The starting design is an 85-residue helical minibinder that lays its third helix across a largely helical surface of its target, a TetR/AcrR family transcriptional regulator from Phenylobacterium sp.

Target: MPRVLSDADVAGFRARLCHAAEQLFAEQGIEAVTMRQLAVALGVSPMTPYRYFRDKDEIIDAVRTSAYNRFADALEAAFDSRSDPVERSIAVGEAYLDFAVSHSRAYALMFDVIDLKSPPSEGLLAAGDRAKKCQFRHVQGLIDAGVITGDVSDYGNIFWAIVYGFAGLLLLGQMTPDEARRLHRLACLGTIAAAAP

Starting design: SSPFLYKSAAEARKEFRRLYKKAKEKAEASKDPKTKEAVLEFAKAALARVNSIEDSEEGAKQIGLFVHILKFILYQFAWEERRSR

Predicted starting complex, target first:
């Protein structure tokens, strides 16, 4: 008695499959995970995932797309939680560090170097662009407010390198969370001071 | 298990060498001479440093930091390729 699947049913299963895939990718590495393992994790037949995804490359693409969008959501929420441009910059960086720790598997997939045969989907490209824009938004806010002067691309990359570096130190056990928050704040304030008119 | 912590310095070293080769390939192919020179100089220094790190739990974490840096470099190359499309 097969039923015609609604758009909501399809979206629901794709989301469950991506969630399971993210977990297995992080535990076993992307290359070790198979479509059959995903079916087993979801309690469905070995052929069921193929009704929703062409192949593993499409699943990897979708999981990375989800990771970028969840990251962007976290940065947007942090930005919107403050009104002062300097406090926004610090809050966005803290949300970055919090995401890297609390969602380390999703964070890792954003930066994993993966040799895919398929080009990135339009959705992945859009999510990556959105994530970068969310990371640069607080810097544009500093410029618009006259707190700093300069090129948003230059300072966007400087602030990103700062928080990327602290995330690495933190995740690799080279710095405690309290130390990372304190030093990230100091680095952000120092950068702002150096860039002030 | 954390995707950022390696079971051993040997495993961290294996991933470092994999990304090191990719970063050199991207740098050699770069049309920007300043980018090419900067990445190749970093890669050379990073390899020398990684080769001097002891095979220990702390050594694995230190090598992991170089892996982390190479991932950022490769991410920037991938971003530039999308923009030039």
């Amino acid at each position: 008695m097969p039923r015609v699947l609604s758009d909501a049913d399809v979206a629901g299963f794709r989301a469950r499959l991506c969630h399971a895939a993210e977990q297995l990718f992080a535990e076993q590495g992307i290359e070790a995970v198979t479509m059959r393992q995903l079916a087993v994790a979801l309690g469905v037949s070995p052929m069921t995932p193929y009704r929703y995804f062409r192949d593993k490359d499409e699943i990897i693409d979708a999981v990375r797309t989800s990771a970028y969008n969840r990251f962007a959501d976290a940065l947007e929420a942090a930005f919107d939680s403050r009104s002062d441009p300097v406090e926004r910059s610090i809050a966005v960086g803290e949300a970055y560090l919090d995401f890297a720790v609390s969602h380390s598997r999703a964070y890792a997939l954003m930066f994993d170097v993966i040799d895919l045969k398929s080009p990135p989907s339009e959705g992945l490209l859009a999510a990556g662009d959105r994530a970068k824009k969310c990371q640069f938004r607080h810097v544009q806010g500093l410029i618009d407010a006259g707190v700093i002067t300069g090129d948003v691309s230059d300072y966007g990359n400087i602030f990103w390198a700062i928080v990327y570096g602290f995330a690495g130190l933190l995740l690799l056990g080279q710095m405690t969370p309290d130390e990372a928050r304190r030093l990230h704040r100091l680095a952000c304030l120092g950068t702002i001071a150096a860039a002030a008119p | 298990s954390s995707p950022f912590l390696y079971k051993s310095a040997a495993e961290a070293r294996k991933e470092f060498r994999r990304l090191y080769k990719k970063a050199k390939e991207k740098a050699e192919a770069s049309k920007d001479p300043k980018t090419k020179e900067a990445v190749l100089e970093f890669a050379k220094a990073a390899l020398a440093r990684v080769n001097s790190i002891e095979d220990s739990e702390e050594g694995a974490k230190q090598i992991g930091l170089f892996v982390h840096i190479l991932k950022f470099i490769l991410y920037q190359f991938a971003w530039e390729e999308r923009r030039s499309r």

Along that helix, Leu65, His68, Phe72 and Tyr75 cover a hydrophobic stretch that includes the target's Phe111, Trp160, Tyr164 and Leu172. The binder's Phe4 reaches in from the N-terminal loop, while its Lys22 and Lys71 pair with target aspartates. All structures and binding effects here are computed, not measured.

The first trial puts tyrosine in place of the binder's His68, which packs against target Tyr164 and Gly168 and hydrogen-bonds to their backbones. The variant is predicted to bind better and becomes the current lead. Tyrosine keeps those contacts and adds packing and a hydrogen bond with target Tyr107. Its longer, hydroxyl-tipped side chain probably spans a gap that histidine cannot.

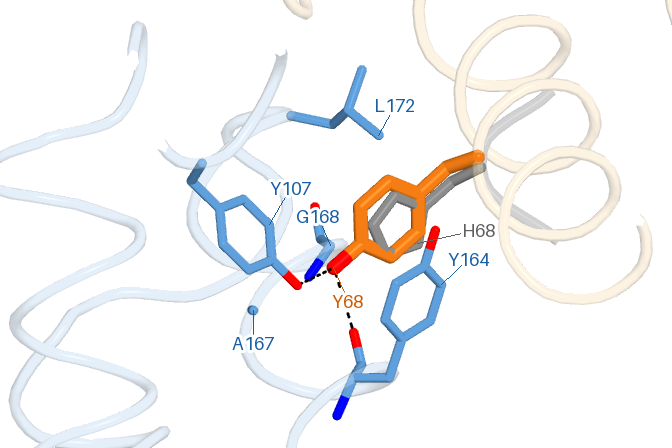
Tyrosine (orange) in place of His68 (gray), with target residues including Tyr107, Tyr164 and Gly168 in blue. Dashes in these pictures mark polar contacts in a single prediction; the discussion ignores those that don't recur across predictions.

The second trial combines isoleucine in place of Leu65, which touches target Gly168, Leu169 and Leu172, with asparagine in place of Phe72, which rests on target Trp160 and Tyr164. The modelled variant associates far less readily than the current lead and is set aside. Ile65 only grazes Leu172, and Asn72 stays against Tyr164 but trades packing on Trp160 for a hydrogen bond. Lost hydrophobic contact at either site could be responsible.

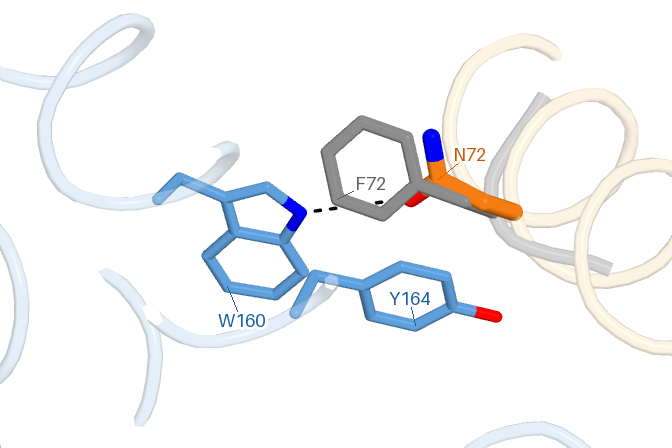
Asparagine in place of Phe72, beside target Trp160 and Tyr164.

Next comes tyrosine in place of Arg83, which forms a salt bridge with target Asp129 but lies near the like-charged target Lys132. All told, predicted binding is about the same, and arginine stays. Tyrosine hydrogen-bonds to Asp129, so removing the charge may give up an attraction and a repulsion that roughly cancel.

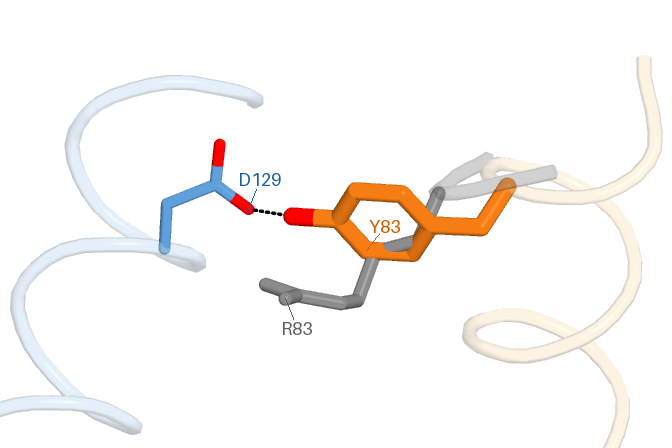
Tyrosine in place of Arg83, beside target Asp129.

The fourth trial puts tryptophan in place of Tyr75, which sits among the target's Tyr68, Phe111 and Trp160. The prediction is an improvement, and the substitution is carried forward. Tryptophan still packs against Phe111 and Trp160 and now hydrogen-bonds to the target's Tyr68, which may account for its advantage over tyrosine.

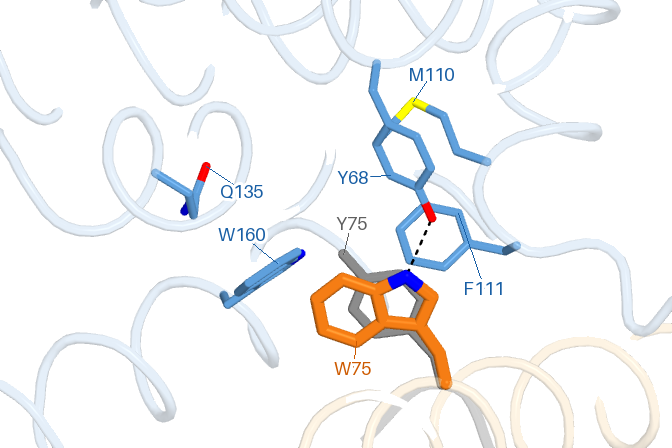
Tryptophan in place of Tyr75, with target Tyr68, Phe111 and Trp160.

The fifth trial tests arginine in place of Lys71, which lies against target Phe111 and forms a salt bridge with target Asp112. The variant is expected to bind worse, so lysine remains. Arginine only brushes those two residues and target Tyr164. Since the charge is unchanged, its broad guanidinium group probably fits less well than lysine's compact tip.

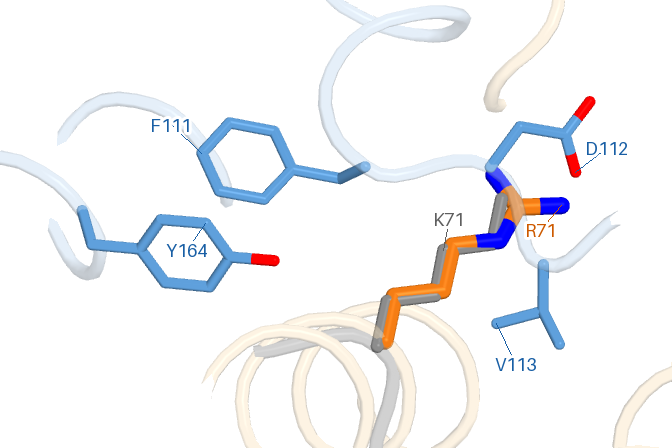
Arginine in place of Lys71, with target Phe111, Asp112 and Tyr164.

The sixth trial pairs methionine in place of that same Lys71 with tyrosine in place of Lys22, a first-helix residue that touches target Val113 and pairs with target Asp115. The variant is modelled as associating far less readily, and neither substitution is kept. Both new side chains still pack against the target, but both lysine salt bridges vanish, and the binder's Phe4 slips off target Ser104 and Tyr107. A new bridge from binder Arg18 to target Asp112 apparently cannot compensate.

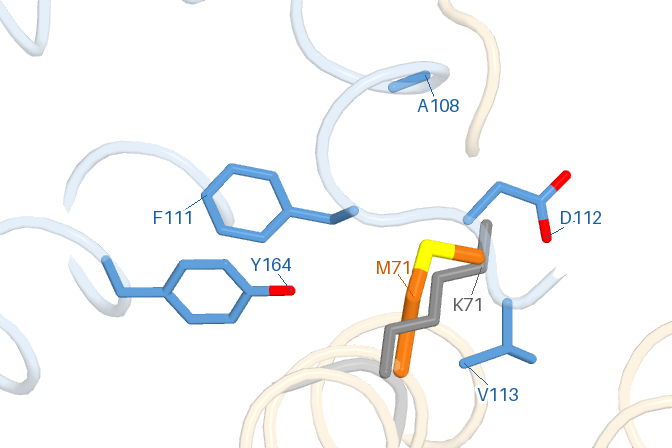
Methionine in place of Lys71, with target Phe111, Asp112 and Val113.

The seventh trial introduces threonine in place of Ala60, which has no lasting target contact, and tyrosine in place of Arg82, which touches target Leu125 near the end of the third helix. Taken together, they strengthen predicted binding, and the variant becomes the current lead. Thr60 stays clear of the target, while Tyr82 keeps Leu125 and also reaches Pro120 in a target loop. A ring plausibly suits these nonpolar neighbors, though this trial cannot separate the two substitutions.

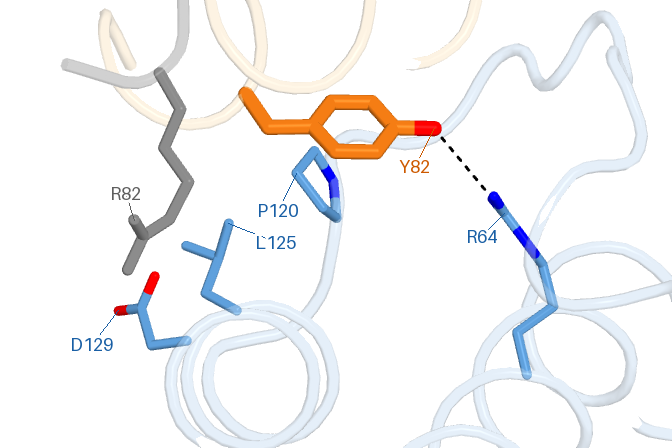
Tyrosine in place of Arg82, with target Pro120, Leu125 and Asp129.

The eighth trial puts arginine in place of the binder's Tyr68, now in contact with target Tyr107, Tyr164, Gly168 and Leu172. The computed result is a large setback, and tyrosine stays. Of those four partners, arginine holds only Tyr164. A flexible, charged chain seems a poor replacement for a ring on this mostly nonpolar surface.

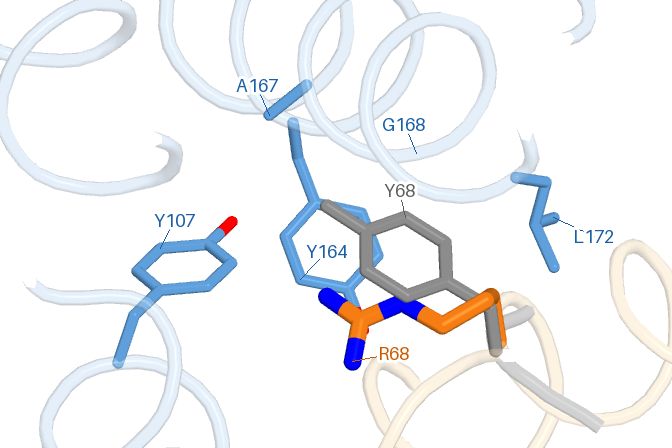
Arginine in place of binder Tyr68, with target Tyr107, Tyr164 and Gly168.

The ninth trial tests histidine in place of Lys71, whose one steady contact at this stage is the salt bridge to target Asp112. The variant is predicted to bind far worse and is dropped. Histidine touches Asp112 and hydrogen-bonds to the backbone of target Phe111, but, being shorter and mostly neutral, it forms no salt bridge. The binder's Phe4 also loses target Ser104 and Tyr107, so the cost may extend beyond one site.

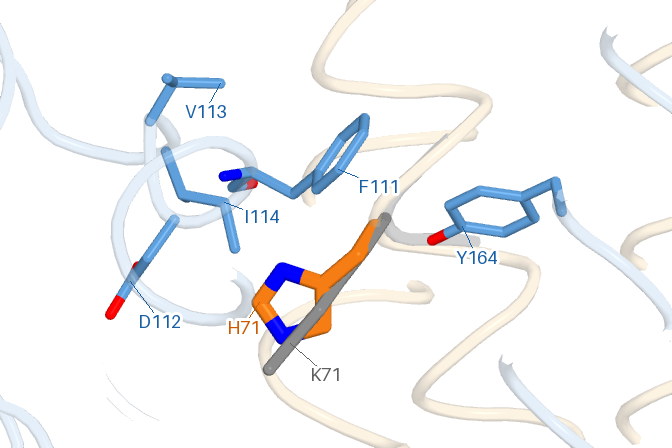
Histidine in place of Lys71, with target Phe111, Asp112 and Ile114.

The tenth trial combines valine in place of Thr35, a second-helix residue without steady target contact, and leucine in place of Trp75. The tryptophan packs against target Phe111 and Trp160 and hydrogen-bonds to the target's Tyr68 and Met110 backbone. The modelled variant associates more readily and becomes the current lead. Val35 makes no lasting contact and Leu75 touches only Phe111, so their own contacts do not explain the gain. Binder Phe4 and Lys71 now also meet Phe111, hinting that a smaller residue lets the interface settle differently, although valine may contribute indirectly.

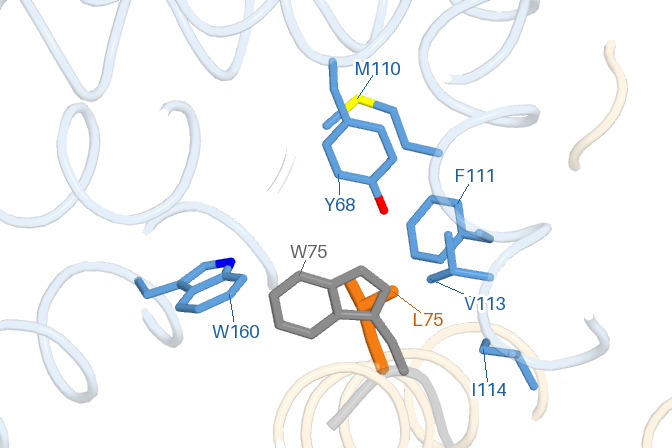
Leucine in place of Trp75, with target Tyr68, Met110, Phe111 and Trp160.

The next trial puts phenylalanine in place of Leu75, whose sole partner is target Phe111. On balance, predicted binding is weaker, and leucine is retained. The ring adds contacts with the target's Tyr68 and Trp160, but binder Phe4 loses Phe111, and binder Lys22 and Lys71 lose target Ile114. More packing at one position seems to come at the expense of the fit elsewhere.

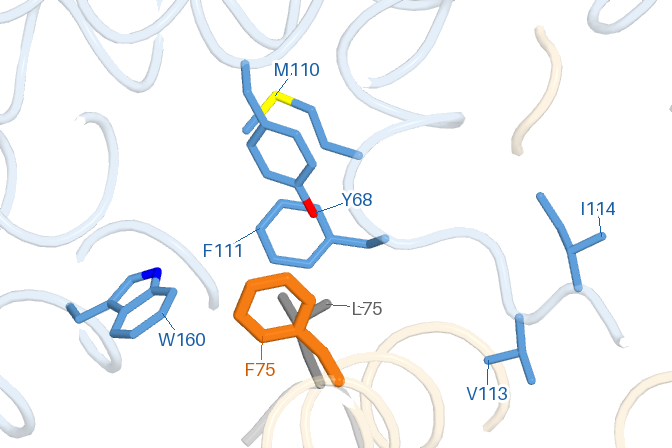
Phenylalanine in place of Leu75, with target Tyr68, Phe111, Ile114 and Trp160.

The twelfth trial restores two starting residues, histidine in place of the binder's Tyr68 and arginine in place of Tyr82. The first tyrosine engages target Tyr107, Tyr164 and Gly168; the second now lies against target Val113, Leu116 and Pro120 and hydrogen-bonds to the Val113 backbone. The prediction is a large setback, so both tyrosines stay. His68 loses Tyr107, and Arg82 touches only target Leu125. Either loss could matter, and their shares are unknown.

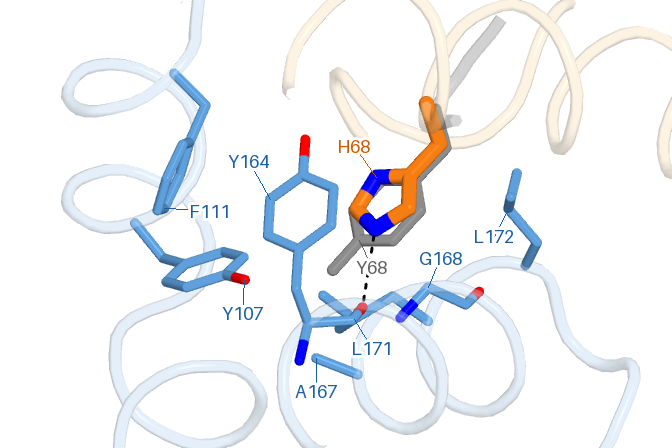
Histidine in place of binder Tyr68, with target Tyr107, Tyr164 and Gly168.

The thirteenth trial puts phenylalanine in place of the same Tyr68, along with alanine in place of Lys22, which touches target Ile114 and pairs with target Asp115. The variant is expected to bind far worse and is not kept. Phe68 preserves the ring packing but loses the side-chain hydrogen bonds to target Tyr107, Tyr164 and Gly168. Ala22 scarcely reaches Ile114 and forms no salt bridge. Polar contacts probably matter at one or both positions.

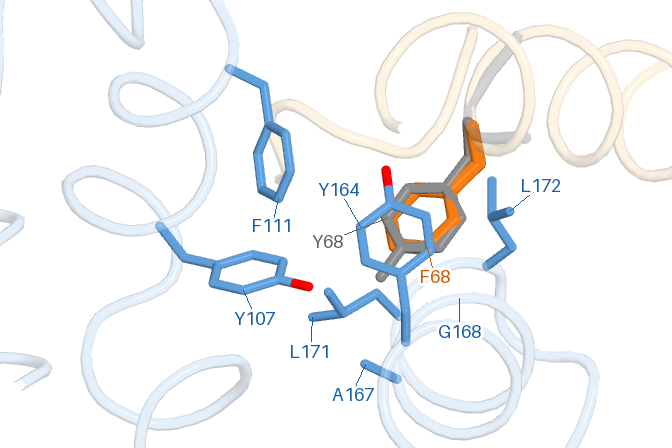
Phenylalanine in place of binder Tyr68, with target Tyr107, Tyr164, Ala167 and Gly168.

The fourteenth trial tests leucine in place of Phe4, the loop residue nestled among target Ser104, Tyr107, Ala108, Phe111 and Leu171. The modelled variant associates far less readily, and phenylalanine remains. Leucine reaches only target Leu171 and Leu172, suggesting that it takes a broader side chain to bridge these two target helices.

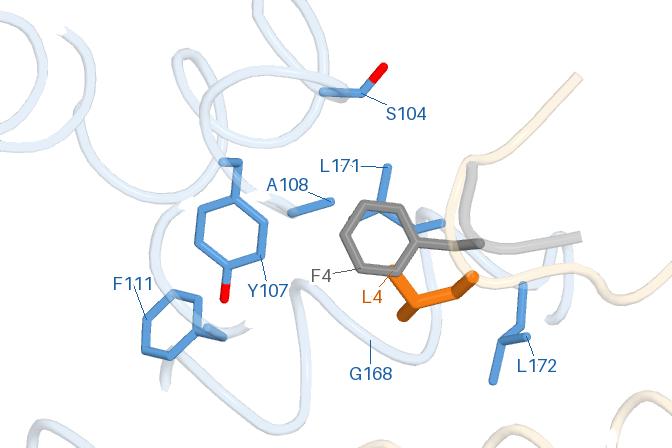
Leucine in place of Phe4, with target Ser104, Tyr107, Phe111 and Leu171.

The fifteenth trial puts proline in place of Tyr82, the partner of target Val113, Leu116 and Pro120. All told, predicted binding is far weaker, and the current lead stands. Proline makes no steady target contact and, lacking a backbone NH, may also disturb the end of the helix.

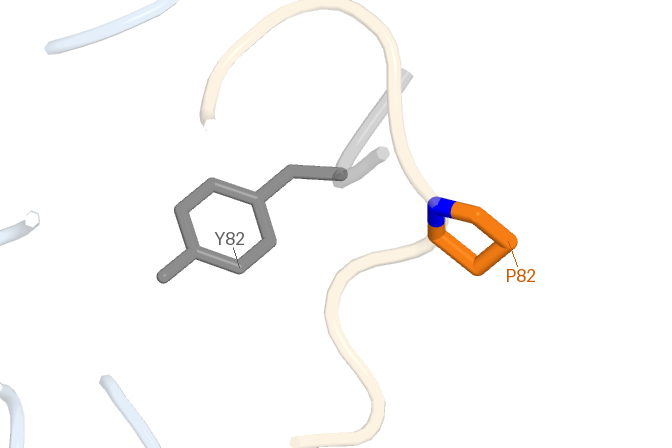
Proline in place of Tyr82, with the old binder laid onto the new pose and no target residue close enough to draw.

The best design overall comes from the tenth trial: SSPFLYKSAAEARKEFRRLYKKAKEKAEASKDPKVKEAVLEFAKAALARVNSIEDSEEGTKQIGLFVYILKFILLQFAWEEYRSR

It carries valine in place of Thr35, threonine in place of Ala60, tyrosine in place of His68, leucine in place of Tyr75 and tyrosine in place of Arg82. It is predicted to bind far better than the starting design, with a confidently modelled interface.

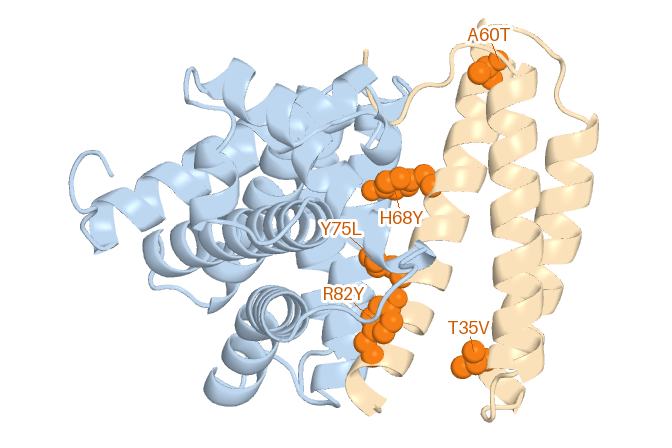
The final complex, with the target pale blue, the binder pale orange and side chains that differ from the start as orange spheres.

Against this target, the predictions favor a hydrophobic helical face secured by hydrogen bonds. They prefer tyrosine at binder position 68, against target Tyr107 and Tyr164; tyrosine at 82, against target Val113, Leu116 and Pro120; and phenylalanine at 4, between two target helices. Leucine does better than phenylalanine at 75, and lysine better than arginine or histidine at 71. The binder's Lys22, Leu65 and Phe72 appear worth keeping, though each is tested only in a double substitution. The changes to avoid are a charge at 68, proline at 82, a smaller side chain at 4, and added bulk that gains local contacts while displacing others.